The target was a response regulator receiver protein.

Target sequence: MKRIMIVDDSPMIHKLLKKEIEKLGHEVCYCATNGQEAVEKYFELKPDLIFMDVTMPVLEGDAAYNKICEKDKSCKVVFLTAIGDKELLNLSDTSNVVTIIKKPFKGEDIQNAINMAFGGQ

Starting nanobody, numbered sequentially rather than by an antibody scheme: EVQLVESGGGVVQPGGSLRLSCAASGFTFRKYLLYWYRQAAGIERELIATIGLFGAITYVDSVKGRFTISRDNSENTMYLQMNSLRAEDTGLYYCARLDPRRLEPGYWGQGTLVTVSS

Structure prediction before any mutation:
Amino acid sequence: MKRIMIVDDSPMIHKLLKKEIEKLGHEVCYCATNGQEAVEKYFELKPDLIFMDVTMPVLEGDAAYNKICEKDKSCKVVFLTAIGDKELLNLSDTSNVVTIIKKPFKGEDIQNAINMAFGGQ
Amino acid sequence: EVQLVESGGGVVQPGGSLRLSCAASGFTFRKYLLYWYRQAAGIERELIATIGLFGAITYVDSVKGRFTISRDNSENTMYLQMNSLRAEDTGLYYCARLDPRRLEPGYWGQGTLVTVSS
């Protein structure tokens, strides 16, 4: 069982991801709605994996990723992207990017991302 | 300059095997997600396999069990072992690296042609 945090400003995305994650036998330890909340909760909760939306209010996903992964090189992030996102991102280091999922996603996308993150752990 | 070069393509009979290579330079190889794509004439590039930083691998269903992706970080090279080849596997095969500015595959190589025919 792994502890997974979801970061997305959409309650529908929280519900969909939580369903698939729990179906695979893992725990959703927190659902954050913006990047600043994600940074704070990451260091409080130390999740094994983050599903992180790119575009969010307050603090965007690339900035949240940078803040987390500059301090904790063991973090693992799966980015969620939307069709039509054209803004260039500013990631400081891609070593903590597990994979990318485009919305809309299917359960198999979540399963594949989790397999990539934990590699048969 | 980021550079990816595919090789190992050729003509093979159905049921045969080929091993493709993707030689990389101009970046820190071990730090990036890598991809194999293929493109049949007249259609879009199709993702066939992804290899991640943490050793995990994904395949699309059409190649699962027949193709094996691997990477050798000491040689800056990714491989695709293709077994049990079928006519529908014919196409240009491309390797790609994650473009962190767009979070999508990029920095495409020139492609290596695989032809499966009797």
């Amino acid at each position: 069982m792994k502890r997974i945090m979801i970061v997305d400003d959409s309650p529908m995305i929280h519900k969909l991801l939580k369903k698939e994650i729990e179906k695979l036998g893992h725990e959703v330890c927190y659902c954050a709605t913006n990047g600043q909340e994600a940074v704070e909760k990451y260091f409080e909760l130390k999740p094994d994996l983050i599903f992180m939306d790119v575009t969010m209010p307050v603090l965007e996903g690339d900035a949240a990723y940078n803040k987390i992964c500059e301090k904790d090189k063991s973090c693992k992030v799966v980015f969620l992207t939307a069709i039509g996102d054209k803004e260039l991102l500013n990631l400081s280091d891609t070593s903590n990017v597990v994979t990318i999922i485009k919305k809309p996603f299917k359960g198999e996308d979540i399963q594949n991302a989790i397999n990539m993150a934990f590699g048969g752990q | 300059e980021v550079q990816l070069v595919e090789s190992g393509g050729g003509v093979v009979q159905p049921g045969g095997s080929l091993r493709l290579s993707c030689a990389a330079s101009g970046f820190t190889f071990r730090k990036y997600l890598l991809y194999w794509y293929r493109q049949a004439a007249g259609i879009e590039r199709e993702l066939i396999a992804t290899i991640g930083l943490f050793g995990a691998i994904t395949y699309v269903d059409s190649v699962k069990g027949r193709f094996t992706i691997s990477r050798d970080n000491s040689e800056n090279t990714m491989y695709l072992q293709m077994n049990s080849l079928r006519a529908e596997d014919t196409g240009l095969y491309y390797c790609a690296r994650l473009d962190p500015r767009r979070l999508e595959p990029g920095y495409w190589g020139q492609g290596t042609l695989v032809t499966v025919s009797s």

All structures and effects on binding described here were computed, not measured.

The first mutant, L33F+R101Y, used the starting nanobody as its template. In the binder's CDR1, L33 had rested against target V98, while R101 in CDR3 had lain on target L88 and shared a backbone hydrogen bond with target L89. If tested, this mutant would be expected to come out behind the template. It could not be placed reliably on the target, so its contacts were unknown. Either aromatic ring may have been hard to accommodate, but their effects could not be separated.

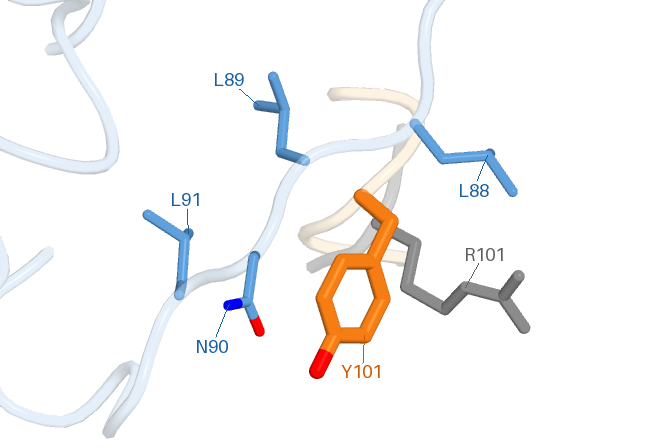
R101Y overlaid on the template's pose near target L88, L89, N90 and L91, with the old side chain gray, the new one orange and the target's residues blue. Only one of the repeated predictions is pictured each time, with dashes for its possible hydrogen bonds; the text goes by what most predictions agree on, which may be fewer bonds.

L103F changed a CDR3 leucine that had nestled among target F79, T81, L89 and I100. Relative to the template, the mutant was predicted to bind worse. Its modelled position was too uncertain to show new contacts. Phenylalanine preserved the hydrophobic character of the site, so the likely difficulty was fitting a larger, flatter side chain into a space that suited leucine.

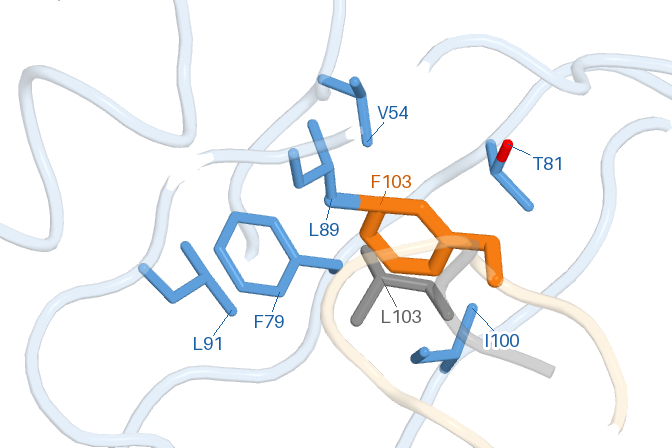
L103F among target V54, F79, T81, L89, L91 and I100.

L103T put a small polar residue in place of the same leucine, facing the largely nonpolar patch of target F79, T81, L89 and I100. The computed effect on binding was unfavorable, and no dependable complex emerged. Threonine probably left part of the patch uncovered and brought a hydroxyl into greasy surroundings. Together with the phenylalanine result, this suggested that both size and hydrophobicity mattered here.

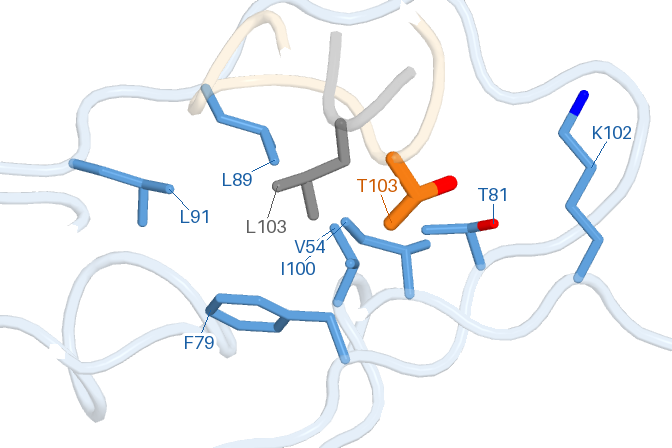
L103T overlaid on the template's pose, with target V54, F79, T81, L89, L91, I100 and K102.

L33V+Y35M shortened the binder leucine that touched target V98 and replaced a tyrosine that only grazed target I100. The pair made predicted binding weaker and left the binding geometry unresolved. Valine may have been too short to cover target V98, although removing the tyrosine ring could also have disturbed the nanobody's own packing.

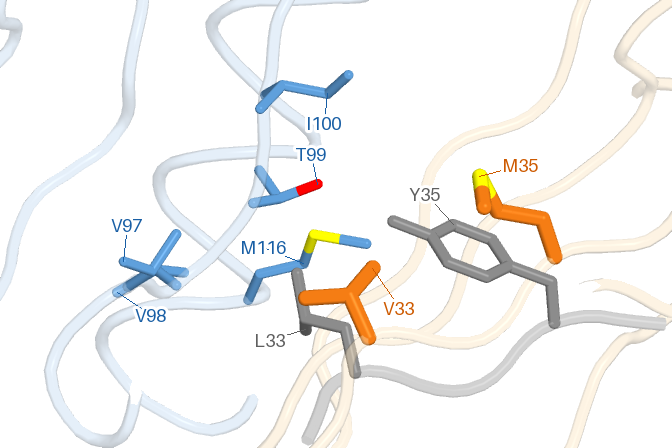
L33V+Y35M beside target V97, V98, T99, I100 and M116.

L53I exchanged a CDR2 leucine, which had leaned on target S95, for its isomer. In a test, the mutant would be expected to finish level with the template. Isoleucine kept the contact with target S95, suggesting that it mattered little where the side chain branched. Elsewhere, binder D61 came near the similarly charged target E108, with no evident net cost. The edit was not kept.

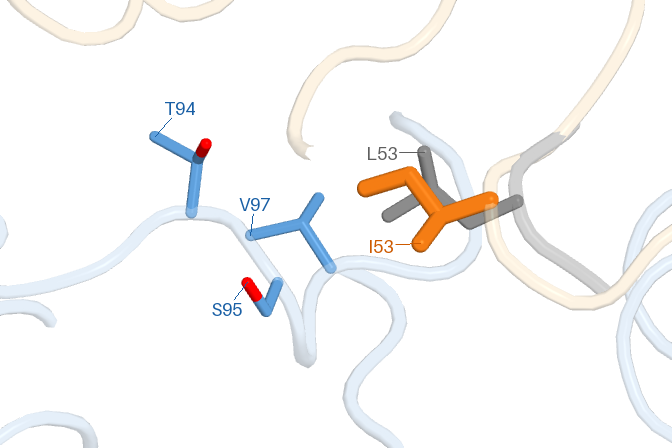
L53I next to target T94, S95 and V97.

P100V replaced a CDR3 proline that had sat against target T94. The mutant was predicted to bind less well than the template. Its placement on the target was too doubtful to reveal what valine touched. Because the two residues are similar in size and both nonpolar, the likely loss was proline's restraint on the backbone, which may have helped position binder R101 and L103.

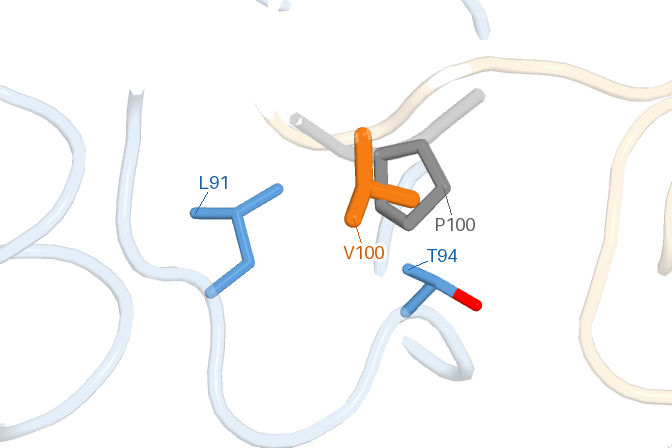
P100V beside target L91 and T94.

G52N added a side chain at a CDR2 position where glycine had scarcely reached target M116. Its computed effect on binding was strongly favorable. The asparagine lay against target M116 and hydrogen-bonded to the backbone of target V98 and M116. It probably filled a gap while satisfying exposed main-chain groups, a job well suited to a short amide that can both donate and accept hydrogen bonds. Binder D61 again approached target E108. The G52N mutant became the template.

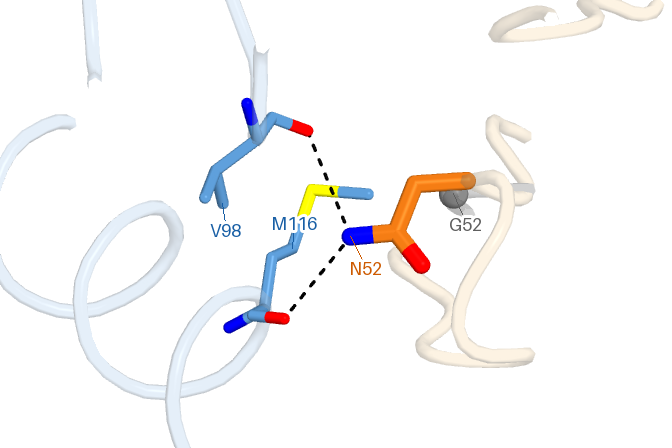
G52N with target V98 and M116.

L33V+L53M altered two binder leucines: L33, which in this template touched target V98 and T99, and L53, which touched target S95. Together the edits made predicted binding much weaker. V33 only brushed target V97 and V98, whereas M53 kept target S95 and also reached V97. Binder F54 lost its contact with target V98. Thinner packing around V98 was the likely cause, consistent with the earlier mutant containing L33V, though neither mutant isolated that edit.

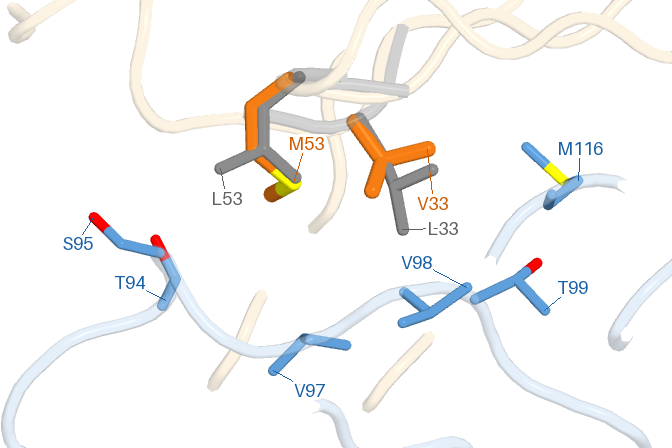
L33V+L53M facing target T94, S95, V97, V98, T99 and M116.

F54R replaced a CDR2 ring that had lain against target K76 and V98. If tested, the mutant would be expected to run about even with the template. The arginine gave up those contacts and formed a hydrogen bond to the backbone of target S95. The polar contact may have offset the lost packing, or the ring may have contributed little to begin with. The template retained F54.

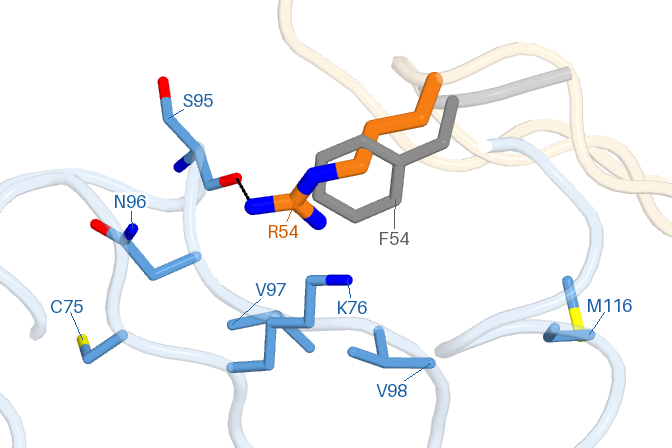
F54R near target C75, K76, S95, N96, V97, V98 and M116.

R101E reversed the charge of the CDR3 residue that rested on target L88 and paired its backbone with target L89. Relative to the template, it was predicted to bind far worse. No trustworthy bound arrangement was obtained. Glutamate could in principle have made the same backbone bond, and the arginine had shown no salt bridge to the target, so the contacts did not explain the size of the loss. A change in the loop's shape or local electrostatics was possible.

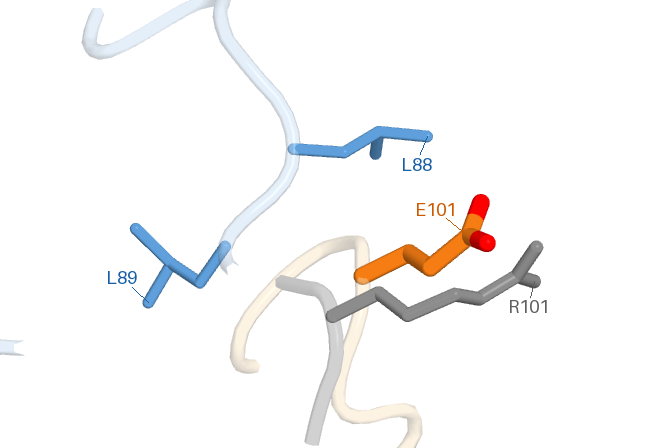
R101E overlaid on the template's pose beside target L88 and L89.

L53P put proline in place of the CDR2 leucine that touched target S95. The modelled effect on binding was large and favorable. Proline touched the same serine, and the new contacts appeared in CDR1, where binder K31 now lay against target D93, formed a salt bridge with it, and shared a backbone hydrogen bond with target S95. A more compact residue at position 53 may have let the neighboring loop settle closer to the target. This mutant, carrying G52N+L53P, became the template.

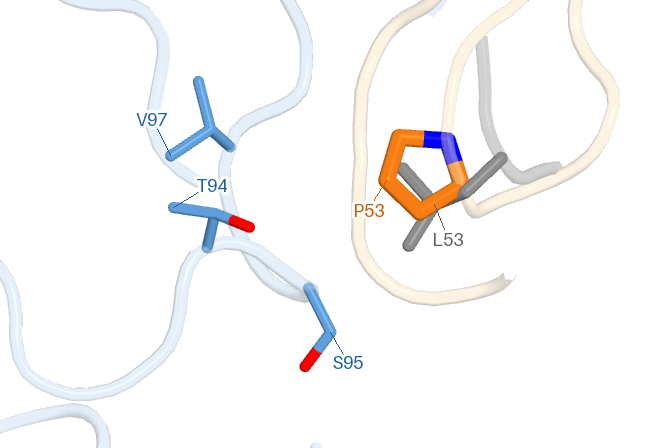
L53P next to target T94, S95 and V97.

F54M substituted a flexible chain for the CDR2 ring, which now contacted target K76, N96 and V98. The edit made no appreciable difference to predicted binding. Methionine kept target N96 and V98 but not K76, and binder N52 lost its hydrogen bond to the backbone of target M116. As with arginine, the result suggested that position 54 did not require a ring. The template was unchanged.

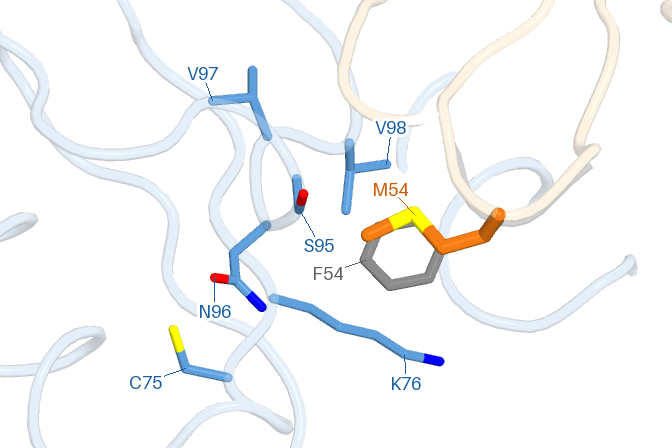
F54M near target C75, K76, S95, N96, V97 and V98.

T50S+R102L trimmed a CDR2 threonine that rested on target M116 and replaced a CDR3 arginine that lay along target L88. In a test, the pair would be expected to trail the template. Leucine still touched target L88, but serine hardly reached target M116. Binder L33 also lost its packing against target V97, V98 and T99, while binder E104 gained a salt bridge with target K102. Looser contact around the missing threonine methyl was a plausible cause, although either edit could have shifted the binder.

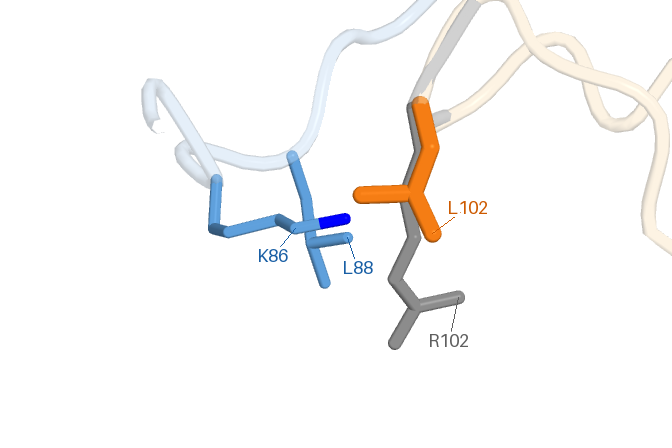
R102L with target K86 and L88.

L33N placed an amide of similar size where the CDR1 leucine had spanned target V97, V98 and T99. The mutant was predicted to bind much worse than the template, and no reliable complex was found. Asparagine was probably a poor partner for the two target valines, since burying an amide is costly unless it finds hydrogen bonds. This single edit supported the importance of L33, which the paired edits had only suggested.

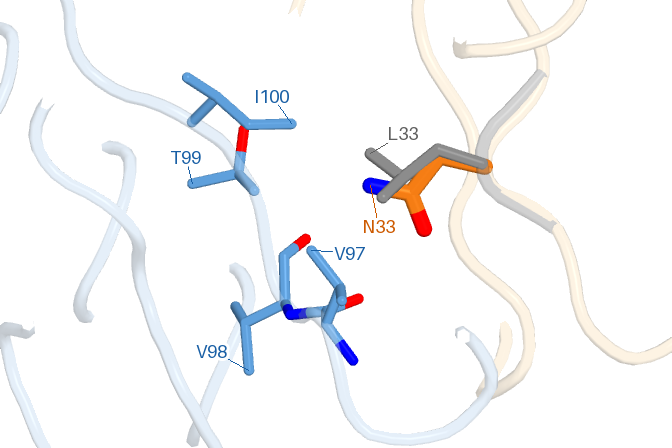
L33N overlaid on the template's pose, facing target V97, V98, T99 and I100.

I57T+T58Y changed adjacent CDR2 residues, of which I57 had only skimmed target M116 and T58 had rested on it. The computed effect on binding was favorable. T57 remained marginal, while Y58 covered both target N112 and M116, about one helical turn apart. The broad ring lying along that helix was the likelier source of the gain, but the edits were not separated. Both joined G52N and L53P in the template.

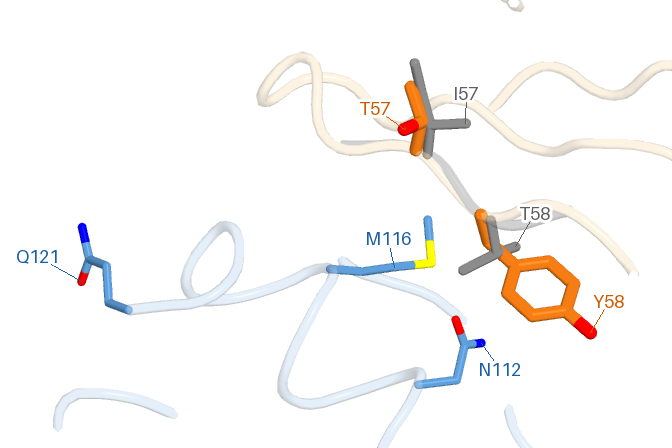
I57T+T58Y beside target N112, M116 and Q121.

R102E reversed the charge of the CDR3 arginine lying along target L88. It left predicted binding essentially unchanged. Glutamate kept that contact, binder R101 lost its own packing against target L88, and binder E104 formed a salt bridge with target K102. In contrast to its neighbor at 101, binder position 102 appeared to have no need of a positive charge. The edit was not carried forward.

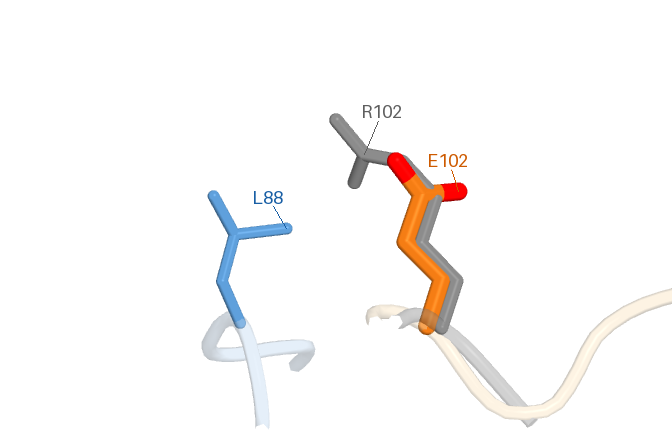
R102E against target L88.

P53T+F54T put threonines in place of the CDR2 proline on target S95 and the ring on target K76, N96 and V98. If tested, the mutant would be expected to come out level with the template. T53 touched target S95 and hydrogen-bonded to its backbone, while T54 merely grazed target M116. Binder K31 lost its packing and backbone bond with target S95, and binder L33 lost contact with target V98. The new hydrogen bond may have offset these losses, and threonine's compactness may have served much as proline's did. The template kept P53 and F54.

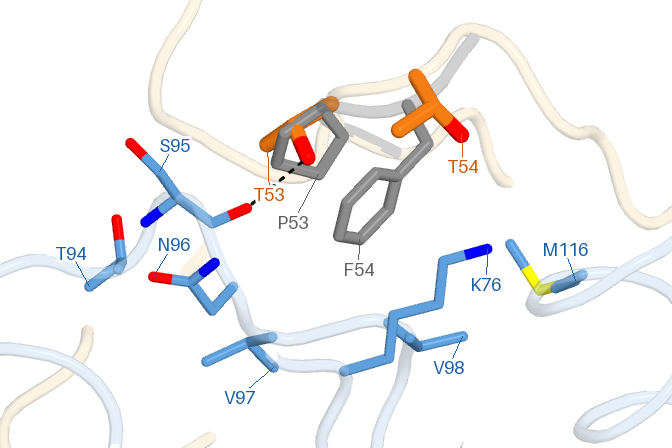
P53T+F54T near target K76, T94, S95, N96, V97, V98 and M116.

R102M exchanged the arginine on target L88 for a long, uncharged side chain. Relative to the template, the mutant was predicted to bind about the same. Methionine touched target L88 just as arginine, leucine and glutamate had, suggesting that a few side-chain carbons were enough for this contact. That tolerance also pointed toward T50S as the cause of the loss in T50S+R102L, without proving it. The template retained R102.

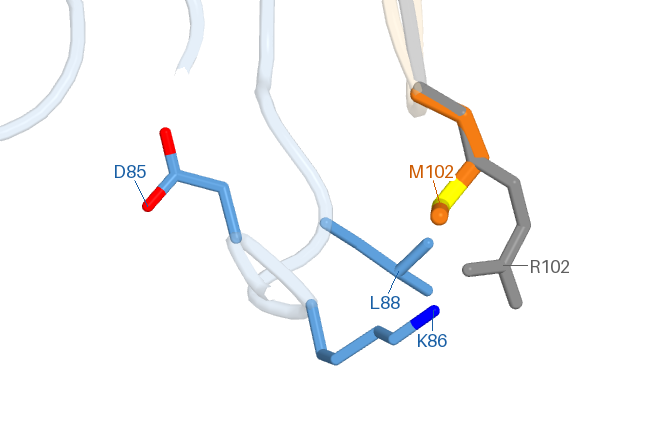
R102M with target D85, K86 and L88.

The best design overall was G52N+L53P+I57T+T58Y, which was predicted to bind far better than the starting nanobody and had a confidently modelled interface.

Final sequence: EVQLVESGGGVVQPGGSLRLSCAASGFTFRKYLLYWYRQAAGIERELIATINPFGATYYVDSVKGRFTISRDNSENTMYLQMNSLRAEDTGLYYCARLDPRRLEPGYWGQGTLVTVSS

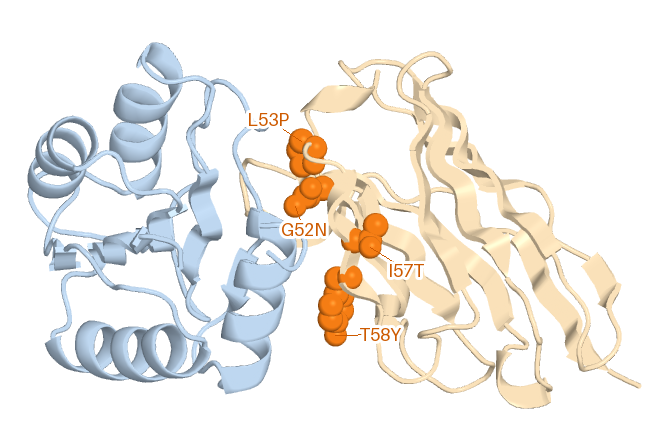
The final complex, with the target pale blue, the binder pale orange and the side chains of G52N, L53P, I57T and T58Y as orange spheres.

The predictions favored a binder anchored by two leucines: L33 across target V97, V98 and T99, and L103 among target F79, T81, L89 and I100. In CDR2 they favored asparagine at 52 to hydrogen-bond with the target backbone, and a compact residue at 53, where proline came with a salt bridge from binder K31 to target D93. Along the target helix bearing N112 and M116, they favored binder Y58, examined only together with T57, and probably T50. In CDR3, P100 and R101 were best left in place, whereas position 102, like 54 in CDR2, accepted varied side chains without predicted gain or loss. The predictions argued against an aromatic or small polar residue at binder position 103, valine at 100, glutamate at 101 and a polar amide at 33. On the weaker evidence of paired edits, they also argued against making residue 33 smaller or larger, or trimming T50 to serine.